User: The target is a VOC family protein from the Terrabacteria group: MQVMAMLPAADVGRAKDWYHRMLDLTPVEETENGDAWFETGGTKFLVYGSAFAGANQATAASVAVDDFEATISVLKSRGATFEDYDFGDELRTVDGVFTTPEGDMVAWLKDSEGNILAIMKPA

The starting antibody Fv is: VH: QVQLVQSGAEVKKPGASVKVSCKAFGYTFGILFIHWVRQAPGQGLEWVGWIILQLRYKRYAQKFQGRVTMTRDTSISTAYMELSRLRSDDTAVYYCARSEILLPYILDSWGQGTMVTVSS VL: DIQMTQSPSSVSASVGDRVTIACQASQYIKNELNWYQQRPGKAPQLLIYAASNLQSGVPSRFSGSGSGTDFTLTINSLQPEDFATYYCQQGYSSSPTFGGGTKLEIK

Computed backbone of the complex, before any changes:
């Protein structure tokens, strides 16, 4: 059984543009309602119309990457702004990056609809 | 949504160790703290510590430093808590619970609990 | 550690009643206070987070309020399934702590 992320959008068209520009993703399927299925790394996720877009304060989806620095650099060159957090010892970013004592690296950004995405490289 | 399923009840003698597992099923797209919280019979809740399921970062409550070890196996989405040098007052139900890393102490899903009985 | 004091420790009430449970922190915790319900023999379940936000699926008869050090959980029009123990928990410090619990019993 495989579970897929469902990302709400106030404007699905704007979201499709954001995912194309930022992540080089084009929908693999679009529904009659204009919702968009995306696929990356063998995993699918849906972007769908919802009045509740932008309300989620948690990480909506996470993407593990092989080359963290290269990924962050590419996203910055495309105009991404990474979120800064300071929850004390639990989580503190430096220039948008949380690095654990074990060498894990995580960065967070919002898509056009306010969904929080994590880019991560476990140690 | 996310379901946490724990390993079965354990009966141990003083001085032994116990290792409890917590498997996360279903929707796991966030980065999760797996907290361990225990409850002695008829008592309240006591936080033991956390480990991040997708990472290796962990923190233990001061009371348990030196006796608790938390680990995880990302390939099976499972966290573990091991408590050593068991005493009779370690008898409790041990719960795992999760929070998302950006909301670190909002424990929004709980496992069913694992009874650990320490008796001679 | 931040100590969390709940009152009362127990309360007897009837179906349809309104019940208010208090929780006091030993120091300022902003609004970082969560409420959990624990039915007999079951794991705790999140009811309210950040003092006043209902968790998804929680009936609207539950509400929370407060900030700083003084917090309340209110249950309007009690139902049979509401007879349980309720815990507050602070998430402000890096060592979260729980209140001692309030047992709500059928009168």
């Amino acid at each position: 059984m495989q579970v897929m992320a469902m990302l709400p959008a106030a404007d699905v068209g704007r979201a499709k543009d954001w995912y194309h520009r930022m992540l080089d993703l084009t929908p693999v399927e679009e529904t009659e309602n204009g919702d968009a299925w995306f696929e990356t790394g063998g995993t699918k996720f849906l972007v769908y119309g919802s009045a509740f877009a932008g309300a989620n304060q948690a990480t909506a989806a996470s993407v593990a990457v092989d080359d963290f620095e290269a990924t962050i650099s590419v996203l910055k060159s495309r105009g991404a702004t990474f979120e800064d957090y300071d929850f004390g010892d639990e989580l503190r970013t430096v220039d948008g990056v949380f690095t654990t004592p074990e060498g894990d690296m995580v960065a967070w950004l919002k898509d056009s609809e306010g969904n929080i995405l994590a880019i991560m490289k476990p140690a | 949504q996310v379901q946490l399923v724990q390993s079965g009840a354990e009966v141990k003698k003083p001085g032994a160790s116990v290792k409890v597992s917590c498997k996360a099923f279903g929707y796991t797209f966030g980065i999760l703290f797996i907290h361990w919280v225990r409850q002695a019979p008829g008592q309240g809740l006591e936080w033991v510590g956390w480990i991040i399921l997708q990472l290796r970062y962990k923190r233990y409550a001061q009371k348990f430093q030196g006796r608790v070890t938390m680990t995880r196996d990302t390939s099976i989405s499972t966290a573990y808590m091991e408590l050593s040098r068991l005493r009779s007052d370690d008898t409790a139900v041990y719960y795992c619970a999760r929070s998302e890393i950006l909301l670190p102490y909002i424990l929004d899903s709980w496992g069913q609990g694992t009874m650990v009985t320490v008796s001679s | 550690d931040i100590q969390m004091t709940q009152s009362p420790s127990s309360v007897s009430a009837s179906v349809g009643d309104r019940v208010t449970i208090a929780c006091q922190a030993s120091q300022y915790i902003k609004n970082e206070l969560n409420w959990y319900q624990q039915r007999p023999g079951k794991a705790p379940q999140l009811l309210i987070y950040a003092a006043s936000n209902l968790q998804s699926g929680v009936p609207s008869r539950f509400s929370g309020s407060g900030s700083g050090t003084d917090f309340t959980l209110t249950i309007n029009s009690l139902q049979p399934e509401d007879f349980a123990t309720y815990y507050c928990q602070q998430g402000y410090s890096s060592s979260p702590t729980f209140g001692g619990g309030t047992k709500l019993e059928i009168k």

Where does it sit on the target?

Advisor: Every structure and binding outcome here is computed, not measured. Numbering runs sequentially along each chain. The heavy-chain loops cover a largely hydrophobic strand surface that includes target F98, V106, W108 and M120, and reach the neighbouring loops around target T59 and Y85.

User: What does heavy-chain Y57N do to binding?

Advisor: It is predicted to weaken binding greatly. This CDR-H2 tyrosine lies against target E90, F98, T100 and P101 and hydrogen-bonds to the backbone of target D89. The mutant cannot be placed reliably, but asparagine is probably too small to cover the ring's patch.

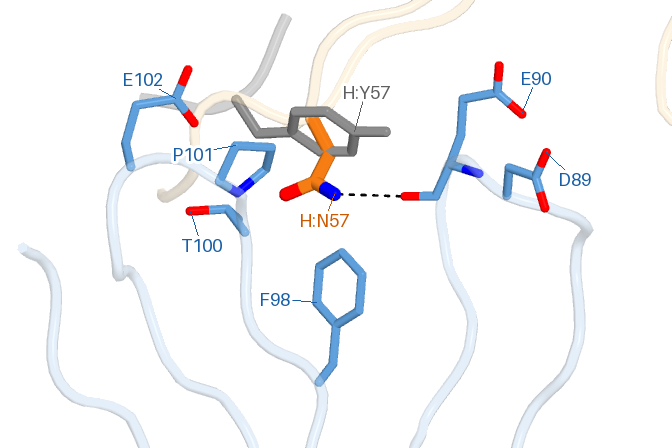
Heavy-chain Y57N, with the old side chain gray, the new one orange, and target residues including D89, F98 and P101 blue. Each close-up shows one of several predicted models, with close polar atoms joined by dashes; the text counts only contacts that most of the models share.

User: Hypothetically, would heavy-chain F29N make binding worse or better?

Advisor: Better, by prediction, so this mutant becomes the working design. In CDR-H1, phenylalanine rests on target V3, M4 and A5. Asparagine instead contacts target A60 and hydrogen-bonds to its backbone, while the backbone bonds to target S62 persist. Heavy-chain R56 also gains a salt bridge with target D104. A small polar group may suit this exposed backbone better than a ring.

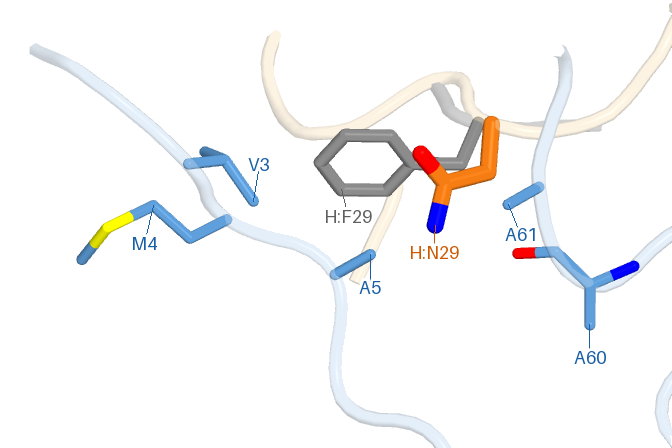
Heavy-chain F29N beside target V3, M4, A5 and A60.

User: What verdict would you give heavy-chain G30H?

Advisor: Very unfavourable; predicted binding drops sharply. The CDR-H1 glycine only grazes target T59 and S62. Histidine hydrogen-bonds to the target T59 backbone, but heavy-chain E100 loses its own bonds to that residue, suggesting that the added bulk displaces a better partner.

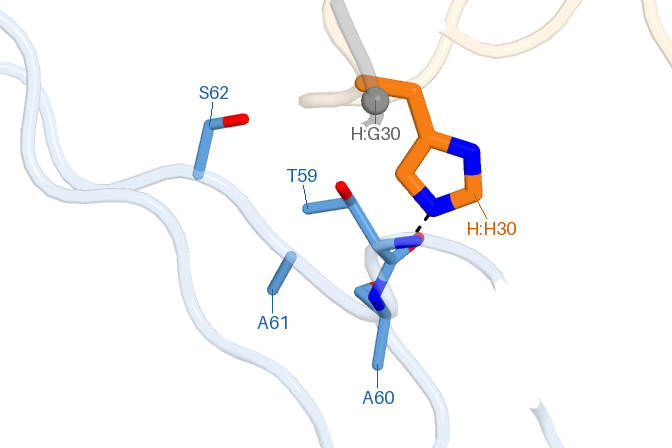
Heavy-chain G30H near target T59, A60 and S62.

User: If heavy-chain E100L went in, would the complex be more or less stable?

Advisor: Much less stable, as modelled. This CDR-H3 glutamate contacts target A58 and T59, hydrogen-bonding to the threonine's side chain and backbone. The mutant's arrangement is uncertain, but a leucine side chain cannot make those bonds, which likely explains the loss.

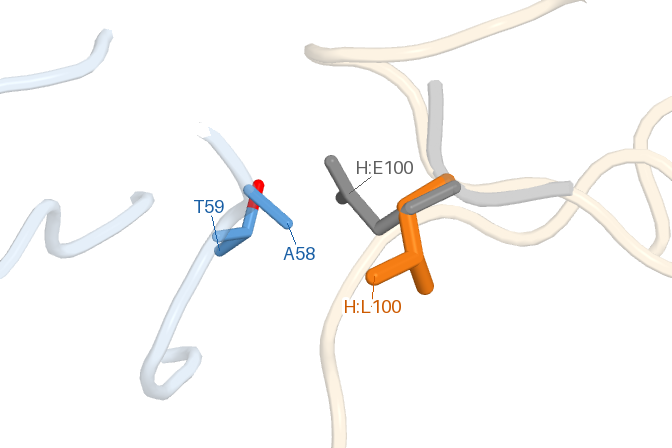
Heavy-chain E100L laid onto the earlier design's pose, with target A58 and T59.

User: Would heavy-chain Q54P tighten or loosen the grip on the target?

Advisor: Loosen it considerably, in the prediction. The CDR-H2 glutamine skims target M120 and A123. Proline settles against target M120, but heavy-chain R56 loses its salt bridge to target D104 and its bond to the target E102 backbone. Proline's rigidity may bend the loop at its neighbours' expense.

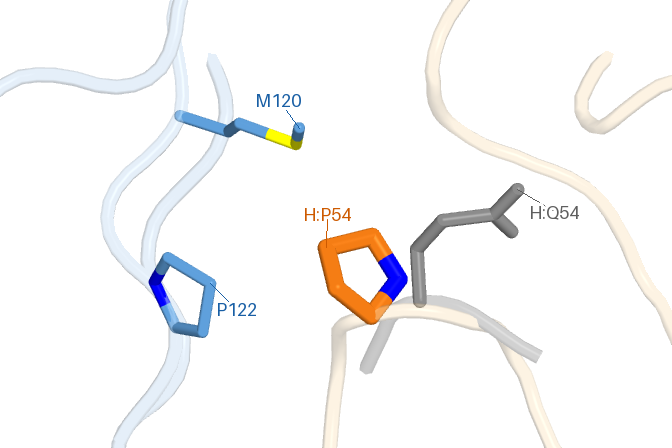
Heavy-chain Q54P beside target M120 and P122.

User: What does heavy-chain E100D do to binding?

Advisor: It weakens predicted binding. Aspartate keeps the contacts with target A58 and T59, hydrogen bonds included, but heavy-chain L102 loses touch with target A58, and heavy-chain N29 with target A60. The shorter acid may reach its partner only by shifting the surrounding loops.

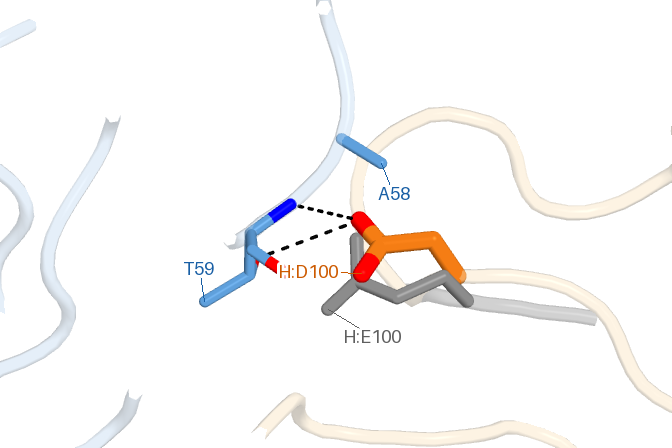
Heavy-chain E100D with target A58 and T59.

User: Would heavy-chain G26Y make this a worse binder or a better one?

Advisor: Worse, as computed. This CDR-H1 glycine has no lasting contact with the target, whereas tyrosine reaches target M1. That gain doesn't explain the decline; perhaps the loop needs glycine's backbone freedom.

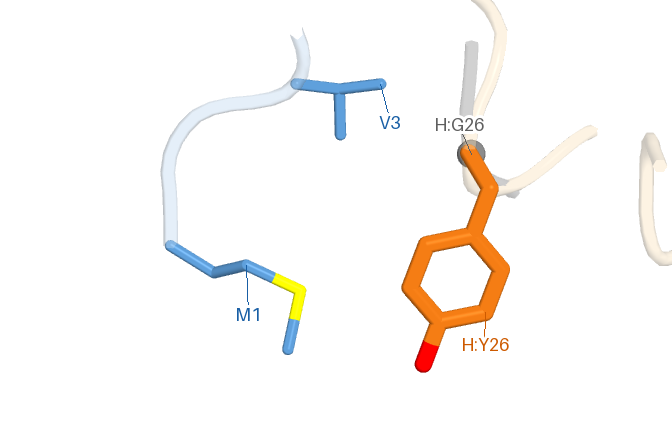
Heavy-chain G26Y near target M1 and V3.

User: What is your verdict on light-chain E32Y?

Advisor: Favourable; predicted binding goes up, and the change joins the working design. Neither residue at this CDR-L1 position makes a persistent target contact, so the effect is presumably indirect. Heavy-chain W50 and Y57 gain contact with target L91, and heavy-chain L55 with target F98, while some packing against target E90 and D104 goes. This shift toward hydrophobic partners may be what helps.

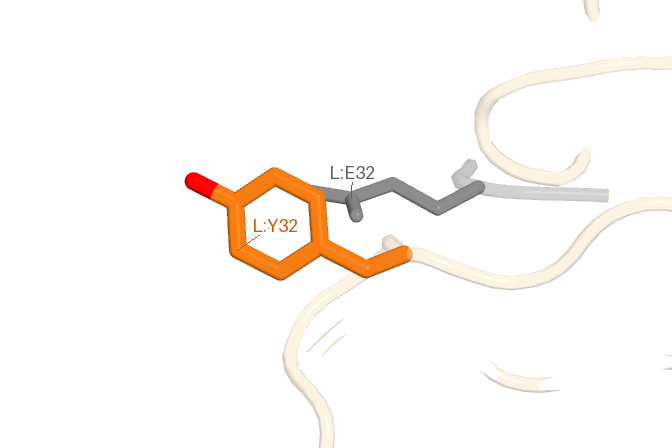
Light-chain E32Y, with no target residue close enough to be drawn.

User: With heavy-chain L102H, would the complex be more or less stable?

Advisor: Far less stable, by prediction. This CDR-H3 leucine nestles among target A58, T59, Y85, F87, W108 and I116. No dependable placement emerges for the mutant, but polar histidine is plausibly a poor match for such a hydrophobic pocket.

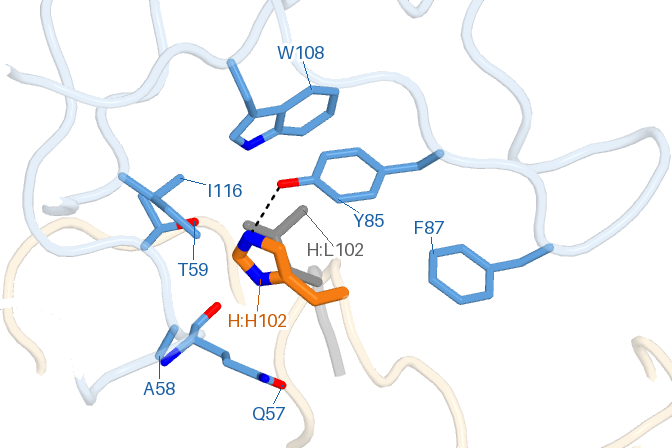
Heavy-chain L102H among target Y85, F87, W108 and I116.

User: Would heavy-chain L102M tighten or loosen the grip?

Advisor: It is expected to loosen it greatly. Of leucine's partners, methionine retains only target Y85 and W108. Hydrophobicity alone seems insufficient, since an unbranched chain may not fill the space that leucine's forked end does.

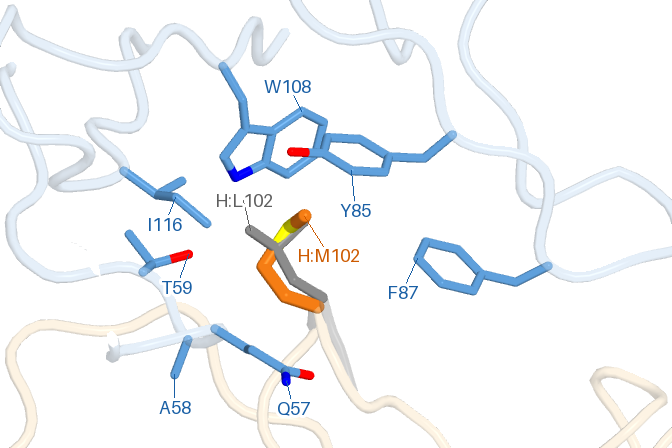
Heavy-chain L102M with target A58, Y85, F87 and W108.

User: What does heavy-chain I31V do to binding?

Advisor: It weakens modelled binding. Isoleucine in this CDR-H1 position presses on target V106, W108 and M120. Valine, a carbon smaller, only brushes them, which suggests that reach matters on this strand surface.

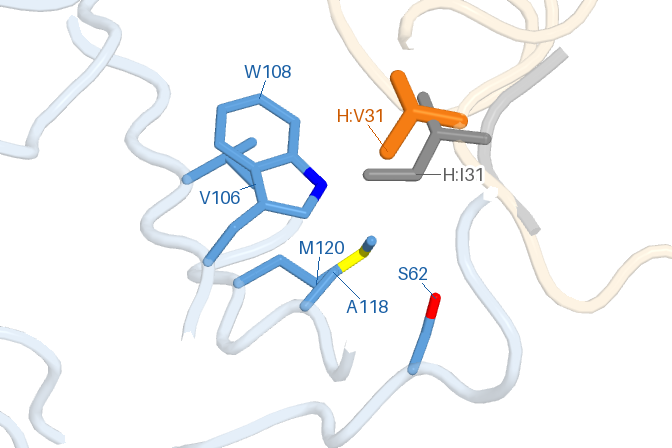
Heavy-chain I31V facing target V106, W108 and M120.

User: Hypothetically, would heavy-chain I31F make binding worse or better?

Advisor: Much worse, in the prediction. Phenylalanine keeps target V106 and M120 but trades W108 for A118, and heavy-chain E100 loses its packing against target T59 and its bond to that backbone. The ring probably crowds a space that valine underfills.

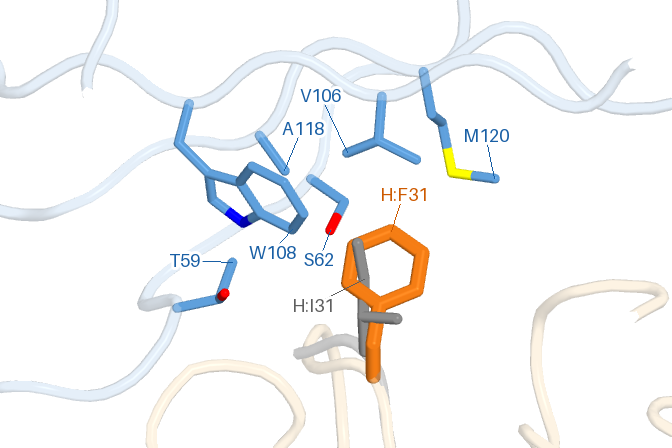
Heavy-chain I31F near target T59, V106, A118 and M120.

User: How would you judge heavy-chain L102V?

Advisor: Strongly unfavourable; computed binding falls a long way. Valine still touches target A58, Y85 and W108 but misses T59, F87 and I116. Taken with histidine and methionine, this suggests that the pocket needs leucine's length, branching and hydrophobicity together.

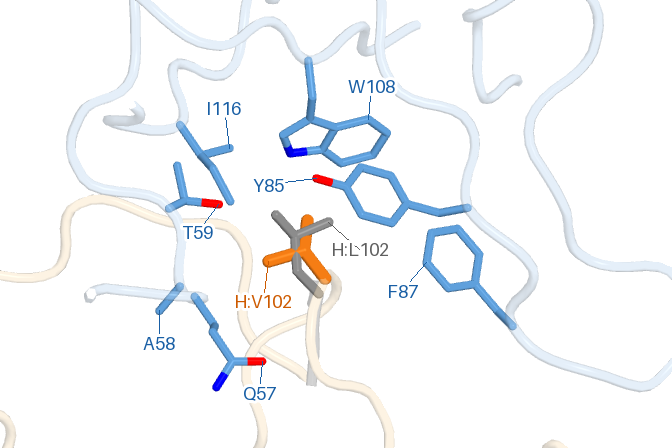
Heavy-chain L102V among target A58, Y85, W108 and I116.

User: If heavy-chain E100D went into the current working design, would the complex be more or less stable?

Advisor: Much less stable, as predicted with light-chain Y32 present. Aspartate again preserves glutamate's contacts with target A58 and T59. However, heavy-chain W50 and Y57 leave target L91, and heavy-chain L55 leaves target F98. Losing the packing that came with light-chain E32Y may outweigh gains such as a salt bridge between heavy-chain R59 and target E90.

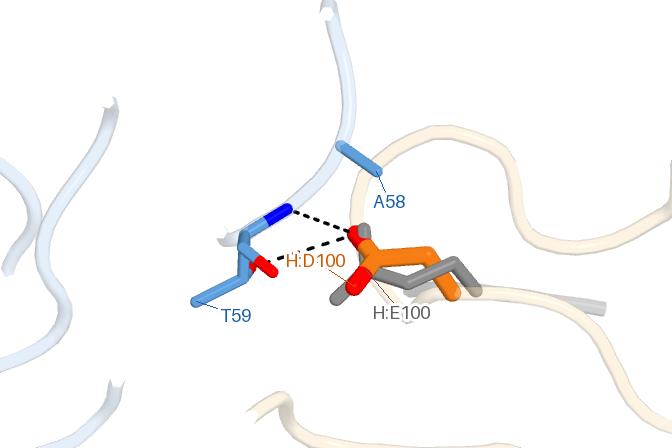
Heavy-chain E100D beside target A58 and T59.

User: Would the reversion, heavy-chain N29F, tighten or loosen the grip?

Advisor: Loosen it, as modelled. Phenylalanine keeps the backbone bonds to target S62 and adds contact with target V3, M4, A5 and A61. Meanwhile heavy-chain W50 loses target L91, and heavy-chain L55 loses target F98 and T100. Asparagine is favoured in both backgrounds, possibly for the way it lets the other loops sit.

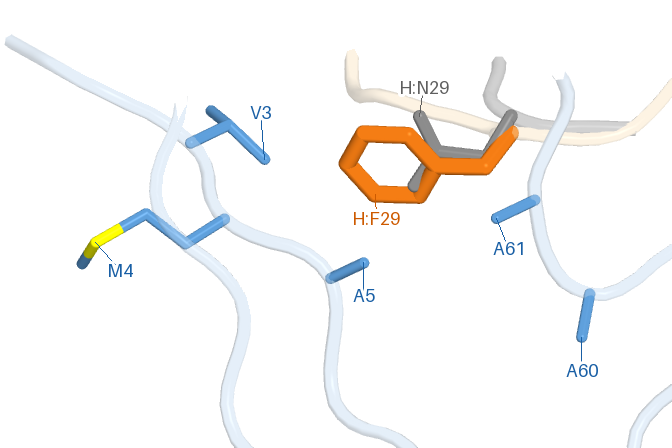
Heavy-chain N29F near target V3, M4, A5 and A61.

User: What does heavy-chain P104R do to binding?

Advisor: It strengthens predicted binding, and the working design takes it on. The CDR-H3 proline has only glancing contact with target F87. Arginine lies against that ring and hydrogen-bonds to the backbone of target D86. Its long stem and polar tip seem to suit this aromatic, acidic loop, though contacts also shift in CDR-H1 and CDR-H2.

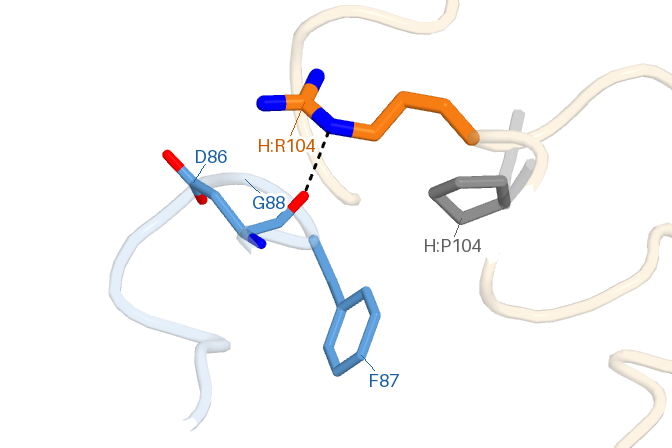
Heavy-chain P104R beside target D86, F87 and G88.

User: Would heavy-chain I101F make the antibody worse or better at binding?

Advisor: Far worse, by prediction. This CDR-H3 isoleucine contacts target F87 and W108, and phenylalanine keeps both while adding target L91 and F98. The contacts don't account for the result, although the larger ring might strain the fit.

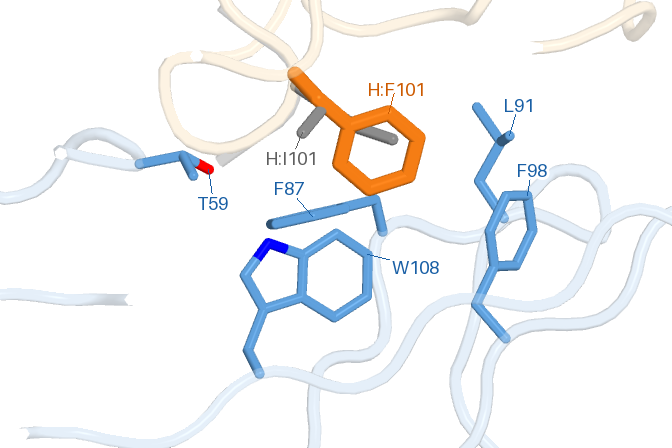
Heavy-chain I101F among target F87, L91, F98 and W108.

User: Which design comes out best overall?

Advisor: The one carrying heavy-chain F29N+P104R and light-chain E32Y. It is predicted to bind far better than the start, and its interface is modelled with confidence. Its sequence is: VH: QVQLVQSGAEVKKPGASVKVSCKAFGYTNGILFIHWVRQAPGQGLEWVGWIILQLRYKRYAQKFQGRVTMTRDTSISTAYMELSRLRSDDTAVYYCARSEILLRYILDSWGQGTMVTVSS VL: DIQMTQSPSSVSASVGDRVTIACQASQYIKNYLNWYQQRPGKAPQLLIYAASNLQSGVPSRFSGSGSGTDFTLTINSLQPEDFATYYCQQGYSSSPTFGGGTKLEIK

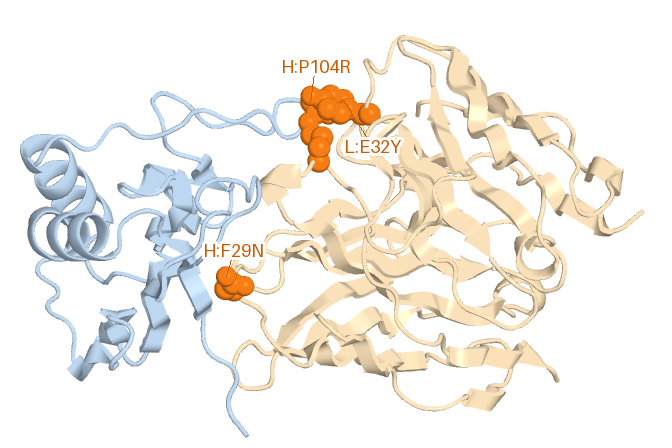
The whole final complex, with the target pale blue, the binder pale orange and the side chains that differ from the start as orange spheres.

User: What does this target want from a binder?

Advisor: The predictions favour closely sized hydrophobic side chains around target W108: leucine at heavy-chain 102 and isoleucine at heavy-chain 31 and 101. Beside that core, they favour a full-length glutamate at heavy-chain 100 to hydrogen-bond with target T59, and tyrosine at heavy-chain 57 over target F98 and P101.

At the edges, they prefer asparagine at heavy-chain 29 near target S62, arginine at heavy-chain 104 against target D86 and F87, and tyrosine at light-chain 32, which seems to act indirectly.

They argue against resizing the core residues or putting a polar ring in the leucine pocket, against bulky replacements for heavy-chain G26 and G30, and against proline at heavy-chain 54. A new contact is no guarantee of better predicted binding, especially when it costs neighbouring residues their hydrogen bonds.